# Engineering a nanobody against a LysR-type helix-turn-helix domain

The surface this nanobody covers is mostly one face of a helix, where glutamates and an arginine lie among small and hydrophobic residues. It belongs to an HTH lysR-type domain-containing protein from an unclassified Paraburkholderia. Every structure here is generated by a model, and every effect on binding is a prediction from scoring those structures, not a measurement.

Target sequence: MNFKHLYYFWMAARTGGMIHAGQRIHITPQTLSGQIKVLEARLGCQLFERAGRNVQLTEAGRLAAGYAEEIFLLGEELEGALKRYANASTDEGMRAR

Starting nanobody: EVQLVESGGGLVQPGGSLRLSCAASGSTSSINAMAWYRQAPGKGRELVAGIYRLGTTKYADSVKGRFTISRDNAKNTLYLQMNSLRPEDTAVYYCAFSRGTILSGDSIDYWGQGTLVTVSS

Computed backbone of the complex, before any changes:
Amino acid sequence: MNFKHLYYFWMAARTGGMIHAGQRIHITPQTLSGQIKVLEARLGCQLFERAGRNVQLTEAGRLAAGYAEEIFLLGEELEGALKRYANASTDEGMRAR
Amino acid sequence: EVQLVESGGGLVQPGGSLRLSCAASGSTSSINAMAWYRQAPGKGRELVAGIYRLGTTKYADSVKGRFTISRDNAKNTLYLQMNSLRPEDTAVYYCAFSRGTILSGDSIDYWGQGTLVTVSS
């Protein structure tokens, strides 16, 4: 699974559509939609469906969005933890010199 | 359909503690994440704390280290332990359940009616 595609899906789910998500991550709605369709094809299910002129999450989409949000929050936690670890190691090295 | 009922709000002095509870009834099998939101007078609702299906938690910066979200799946109950309360914590606190995400209020599927917390000397 491509985590970039999952991130684009999460942004679209979080903001309620391709336009607002594209504005936040600075890509066109068409490019964003294309990346999400690649994810859907790989997973073998639709995550968005048509609701008139708009899109909405499917039941699979709601499940995937919840997991995606947890995944990316854990990623942020990892980055924070490693920055503190890297800073501690740098401080130890400077002192030992 | 899920129904949420909050309890545990009240008047407390600065530095005090409260424990909020949210009892859920109905079918919760599709719920992926649960949260506490709050709304102070004249302001919008804001996320206070969230807990996801696998136990990952998220806290607003203003409450980190003071508040703890937890759940009891056997009792179908969500908790918020609030310690070292400050006047700026005064708000109506809402229980929120989502079949998906919780970082935006627009993604919340079920809201409780709210419980008032007042922190005043």

Both chains are numbered sequentially, without an antibody numbering scheme. Initially, the binder's CDR2 loop meets target residues Y67, E69, E70, L73 and L74, while CDR3 reaches E59, R62, A65 and E69. Each mutant is made from, and compared with, the best design so far, called the incumbent.

## Mutant 1: T56H, R99E and G100Q

Together, T56H, R99E and G100Q are predicted to destabilize the complex severely. Binder T56 in CDR2 hydrogen-bonds to target E70 and touches L74. In CDR3, R99 forms a salt bridge with target E59 despite lying near the positive R62, and G100 grazes R62 and G66. The mutant has no reliable pose, and the loss cannot be assigned to any one substitution.

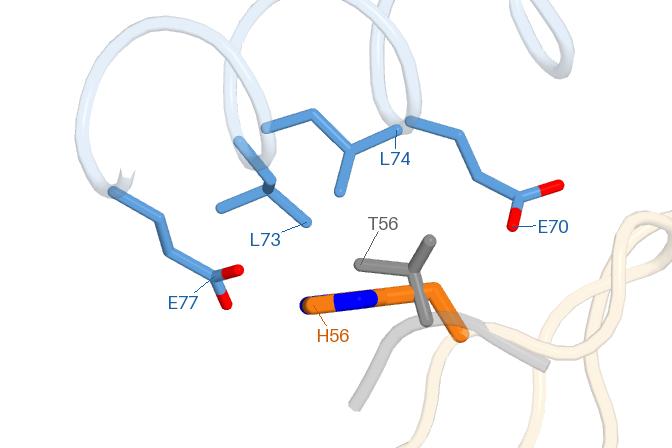
T56H beside target E70, L73 and L74, with the old side chain gray, the new one orange and target residues blue. These views use one predicted model apiece and draw its polar contacts as dashes; the text follows the consensus of the predictions, so the two can differ.

## Mutant 2: N32D, R99K and S107G

The combination of N32D, R99K and S107G is far inferior by the score. Binder N32 in CDR1 lightly touches target R62, L63 and G66, while S107 in CDR3 has no lasting contact. Lysine keeps the charge that R99 offers target E59, but with shorter reach. No dependable pose emerges to separate the three effects.

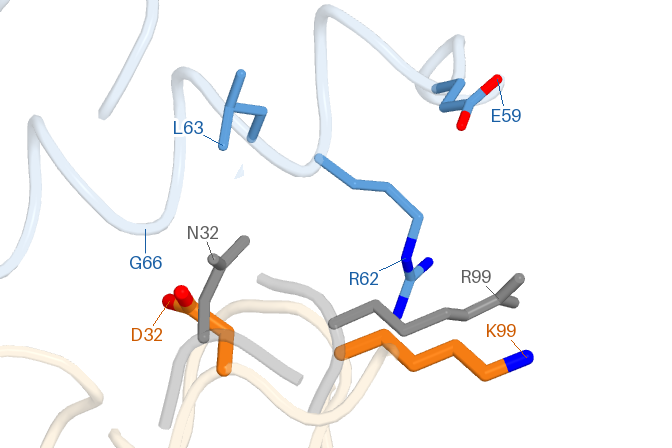
R99K and N32D near target E59, R62, L63 and G66.

## Mutant 3: N32K, Y52L and L103I

With N32K, Y52L and L103I, computed binding falls steeply. Binder Y52 in CDR2 hydrogen-bonds to target E69 and lies against E70 and L73, while L103 in CDR3 holds E69 through its backbone. The substitutions remove a hydroxyl, reshape the leucine and put a positive charge near target R62. Any of these could matter, and the pose is uncertain.

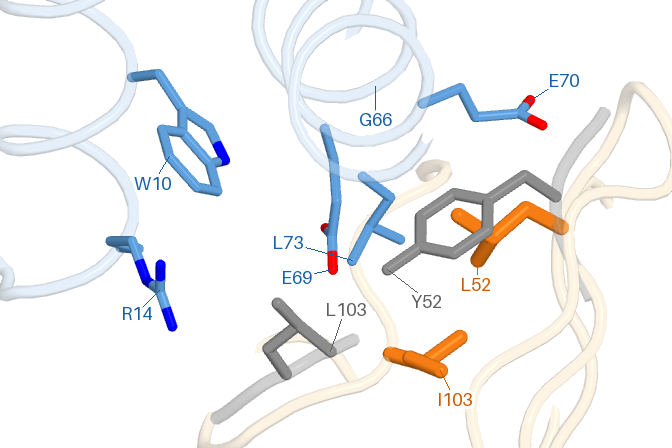
Y52L and L103I among target W10, R14, E69, E70 and L73.

## Mutant 4: G100D

G100D alone underperforms badly in silico. The binder's glycine sits close to target R62 and G66, and although aspartate might seem a natural partner for the arginine, the model cannot place the mutant with confidence. There may be too little room for a side chain.

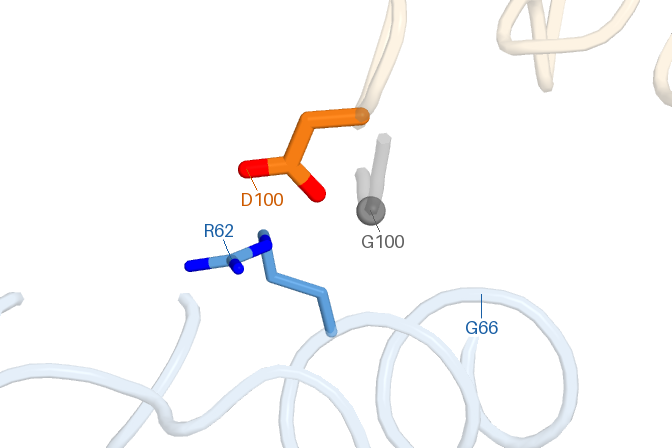
G100D beside target R62 and G66.

## Mutant 5: R53V

R53V lowers computed binding. Binder R53 in CDR2 rests against target Y67, and a long arginine can lie along an aromatic ring in a way that valine cannot. Lost contact is a plausible cause, though the mutant's pose is too uncertain to confirm it.

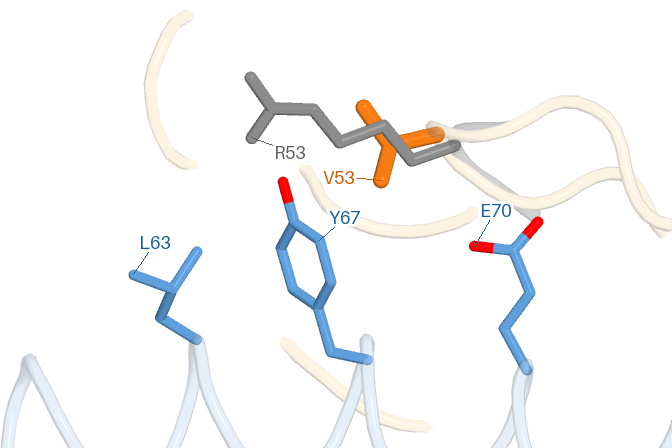
R53V near target L63, Y67 and E70.

## Mutant 6: Y52N

Y52N is predicted to destabilize the complex greatly, and yields no trustworthy pose. Asparagine can form hydrogen bonds, but it is probably too short to replace the tyrosine's bond to target E69 or cover L73. In this loop, nothing appears to compensate.

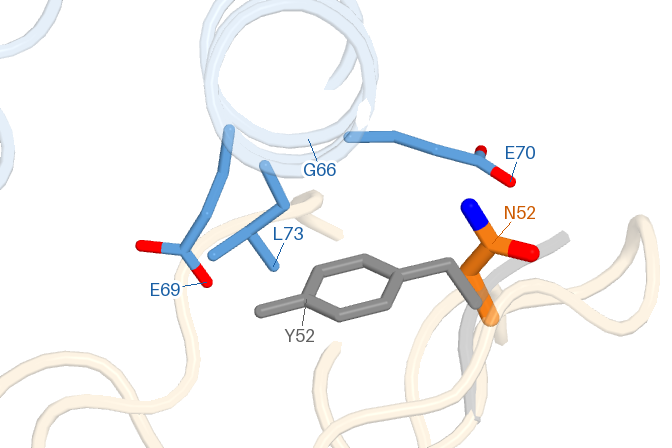
Y52N, laid onto the earlier design's pose, near target E69, E70 and L73.

## Mutant 7: S104T

S104T is much inferior by the score. Binder S104 in CDR3 has no persistent target contact, and threonine adds only a methyl group, yet no convincing pose is found. The contacts do not explain this result.

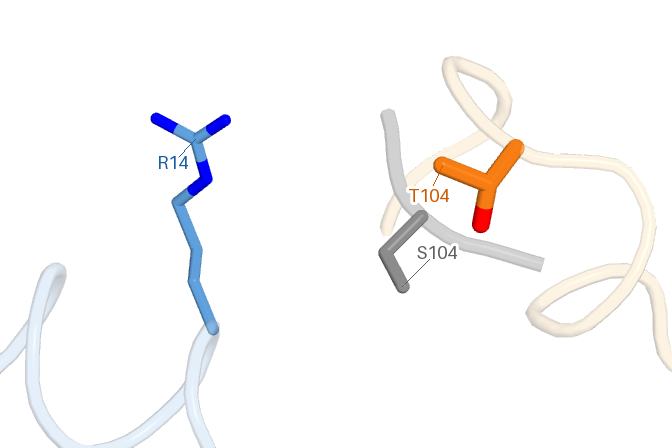
S104T beside target R14.

## Mutant 8: G100L

Computed binding goes down with G100L, though less than with aspartate. Leucine brings hydrophobic bulk to where the binder's glycine skims target R62 and G66, and the pose again becomes uncertain. Charge is thus unlikely to be the whole difficulty.

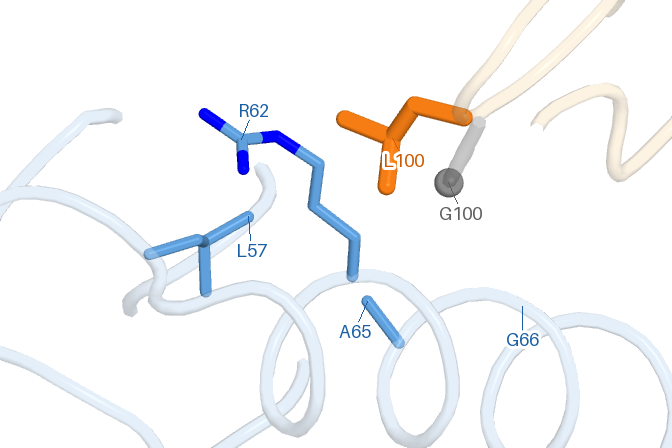
G100L near target L57, R62, A65 and G66.

## Mutant 9: G100Y

G100Y underperforms by a wide margin in silico, with no settled pose. Acidic, aliphatic and aromatic replacements have now all lost ground. The inference is that the binder needs glycine here, either to approach target G66 closely or to let CDR3 bend.

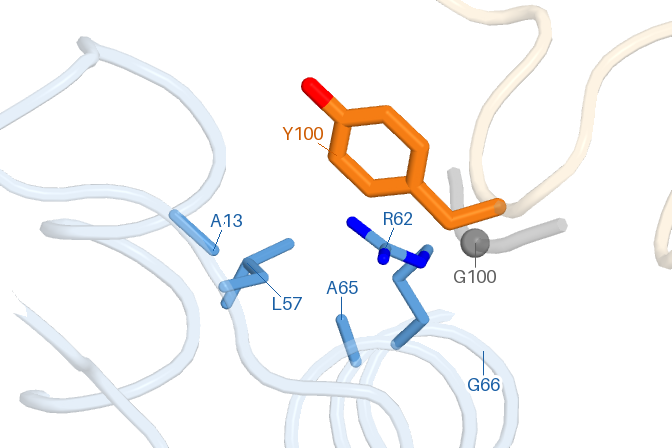
G100Y near target A13, R62, A65 and G66.

## Mutant 10: S107R

S107R is predicted to stabilize the complex. Where the binder's serine makes no steady contact, arginine reaches far enough to brush target A13, R14 and G16. The extra surface may help despite the like charge of R14, although such light contact is only a partial explanation. This mutant becomes the incumbent.

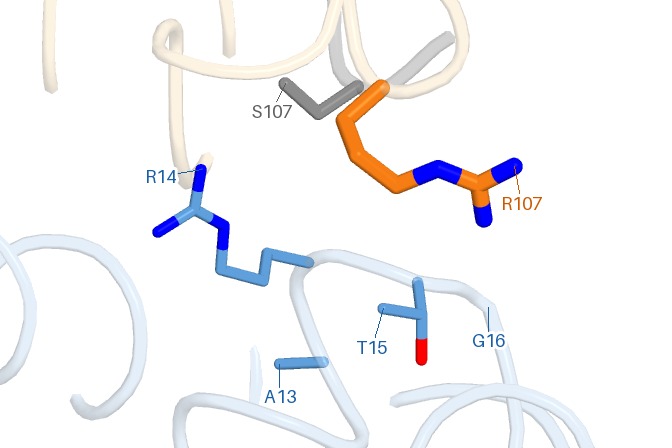
S107R beside target A13, R14, T15 and G16.

## Mutant 11: N32Q

N32Q leaves computed binding essentially unchanged. In the incumbent, binder N32 hydrogen-bonds to the backbone of target R62 and touches L63. The longer glutamine gives up that bond and lies against L63 and G66, while binder D109 gains a salt bridge with R62. Gains and losses seem to cancel, and the incumbent keeps N32.

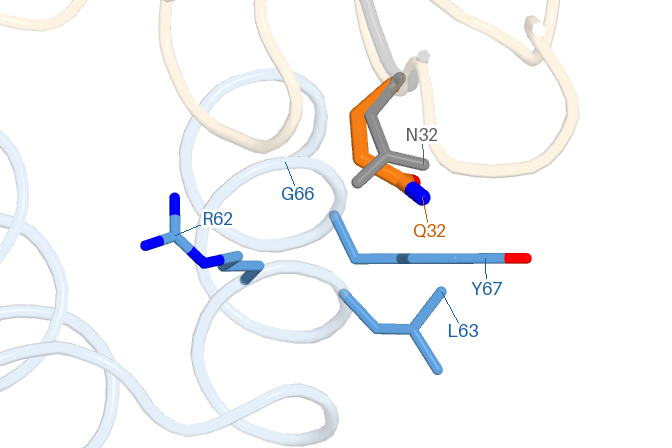
N32Q near target R62, L63, G66 and Y67.

## Mutant 12: Y52G

Y52G is far inferior by the score. Removing the binder's side chain takes away its hydrogen bond to target E69 and its contact with E70 and L73. No reliable pose remains, which suggests that this incumbent depends on the tyrosine.

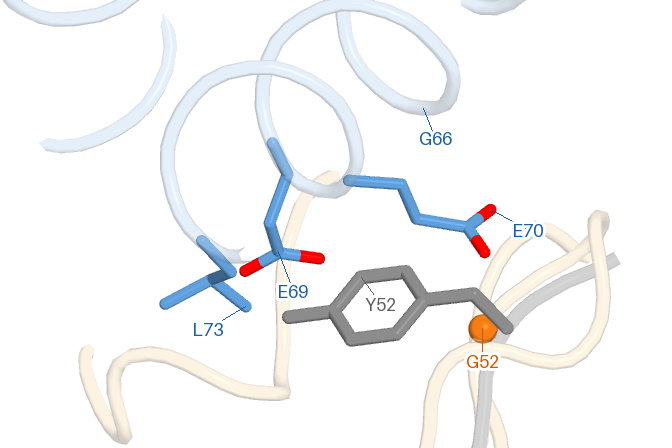
Y52G near target G66, E69, E70 and L73.

## Mutant 13: G100D

G100D, now in the presence of R107, again drives computed binding sharply down. The binder's glycine still grazes target R62 and G66, and the aspartate mutant still cannot be placed confidently. R107 does not appear to relax the requirement at this position.

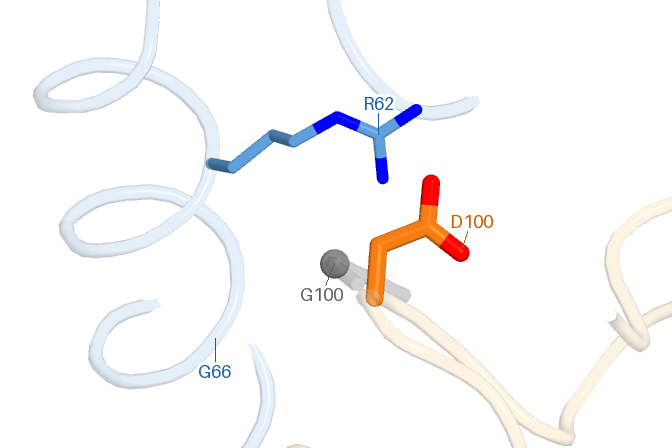
G100D next to target R62 and G66.

## Mutant 14: Y52F, G55D and L103F

Combining Y52F, G55D and L103F is predicted to destabilize the complex strongly. Binder position 52 loses the hydroxyl that bonds to target E69, position 55 in CDR2 puts an acid beside E70, and position 103 brings a ring to where leucine fits against R14 and E69. Each is a possible liability, but the pose is uncertain and none is tested alone.

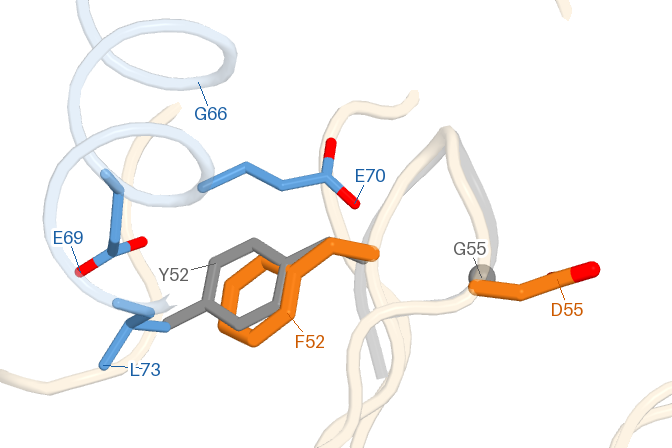
Y52F and G55D near target E69, E70 and L73.

## Mutant 15: Y52G, L54Q and S104D

The mutant carrying Y52G, L54Q and S104D outperforms the incumbent in silico. Binder G52 gives up the tyrosine's contacts, only grazing target E70. Q54 in CDR2 keeps the leucine's contact with Y67 and E70 and its backbone bond to E70, and adds a hydrogen bond to Y67. D104 turns a faint touch on target R14 into close contact and a salt bridge. Elsewhere, binder R53 gains a backbone hydrogen bond to E70, and L103 now meets W10 and L73.

Because Y52G alone is so costly, one or both of its companions presumably compensate, perhaps letting the loops settle differently. Their shares cannot be separated, and all three substitutions enter the new incumbent.

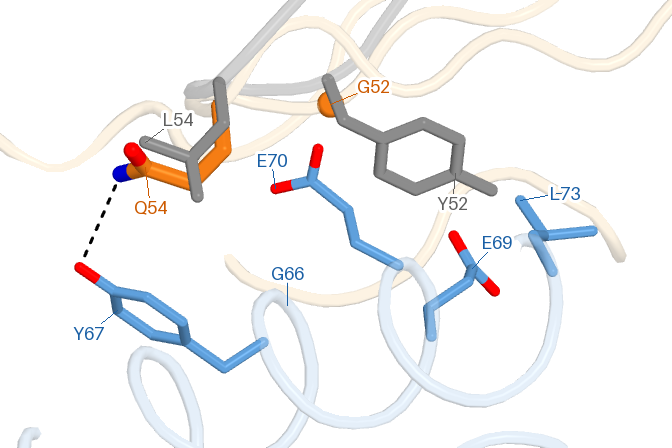
L54Q and Y52G near target Y67, E69, E70 and L73.

## Mutant 16: N32Q

On this background, N32Q is superior by the score and is carried forward. The binder again trades a hydrogen bond to the backbone of target R62 for contact with L63 and G66. The same substitution was neutral earlier, so its value seems to depend on the rest of the interface, although the local contacts do not show why.

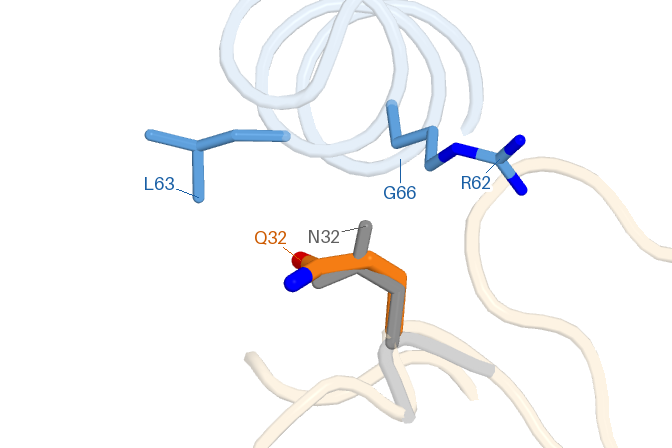
N32Q beside target R62, L63 and G66.

## Mutant 17: G52P

Computed binding drops steeply with G52P. The binder's glycine makes only slight contact with target E70, so there is little direct interaction to lose, yet the mutant has no credible pose. Proline restricts the backbone and may distort the CDR2 segment that holds E70.

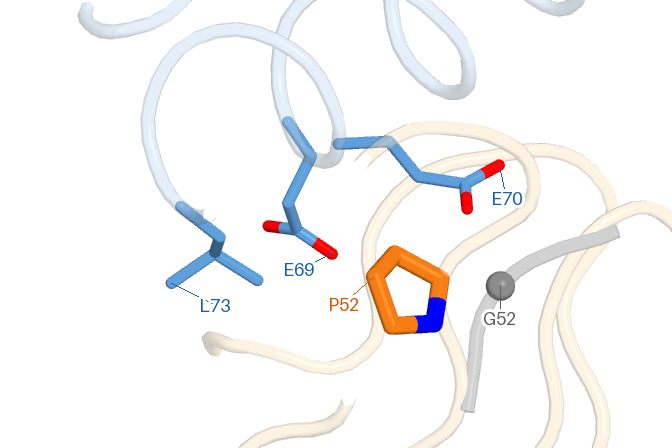
G52P, laid onto the earlier design's pose, near target E69, E70 and L73.

## Mutant 18: L103I

L103I underperforms heavily in silico. Binder L103 touches target W10, R14 and E69, whereas isoleucine keeps R14 and E69 but loses W10. The salt bridge between binder K58 and target E76 also disappears. Moving the side chain's branch toward the backbone probably spoils the fit and shifts the binder, so leucine stays.

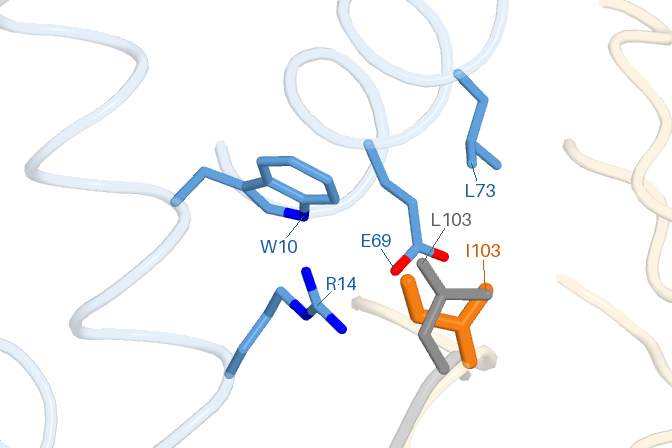
L103I among target W10, R14, E69 and L73.

## The final design

The best design is mutant 16, which carries N32Q, Y52G, L54Q, S104D and S107R. It is far superior to the starting nanobody by the score, and its interface is predicted with confidence.

Final nanobody: EVQLVESGGGLVQPGGSLRLSCAASGSTSSIQAMAWYRQAPGKGRELVAGIGRQGTTKYADSVKGRFTISRDNAKNTLYLQMNSLRPEDTAVYYCAFSRGTILDGDRIDYWGQGTLVTVSS

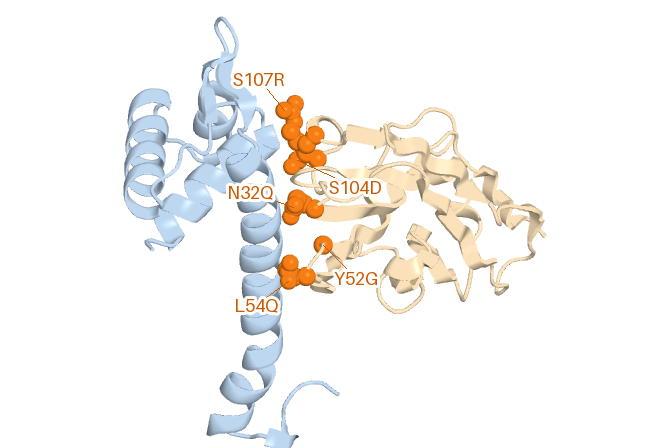
The final complex, with the target pale blue, the binder pale orange and side chains that differ from the start as orange spheres.

## What this target wants from a binder

The predictions favor a binder that holds the two central glutamates largely through its backbone. Binder residues 53 to 56 hydrogen-bond to target E70, aided by the T56 side chain, and the backbone of I102 bonds to E69. Around this core, they favor a long arginine at 53, glutamine at 32 against target L63 and G66, and leucine at 103 reaching W10.

Toward the edges, the favored design pairs opposite charges, with binder K58 meeting target E76 and D104 meeting R14 and R24, while R107 adds contact with R14. Glutamine at 54 supplies a hydrogen bond to target Y67. Q54 and D104 are supported only as a set with G52, and without them position 52 does best as tyrosine.

The predictions disfavor replacing glycine at 100, proline at 52, valine at 53, and even the conservative-looking isoleucine at 103 or threonine at 104. They also favor judging each substitution in context, since Y52G and N32Q both fare differently when other binder residues change.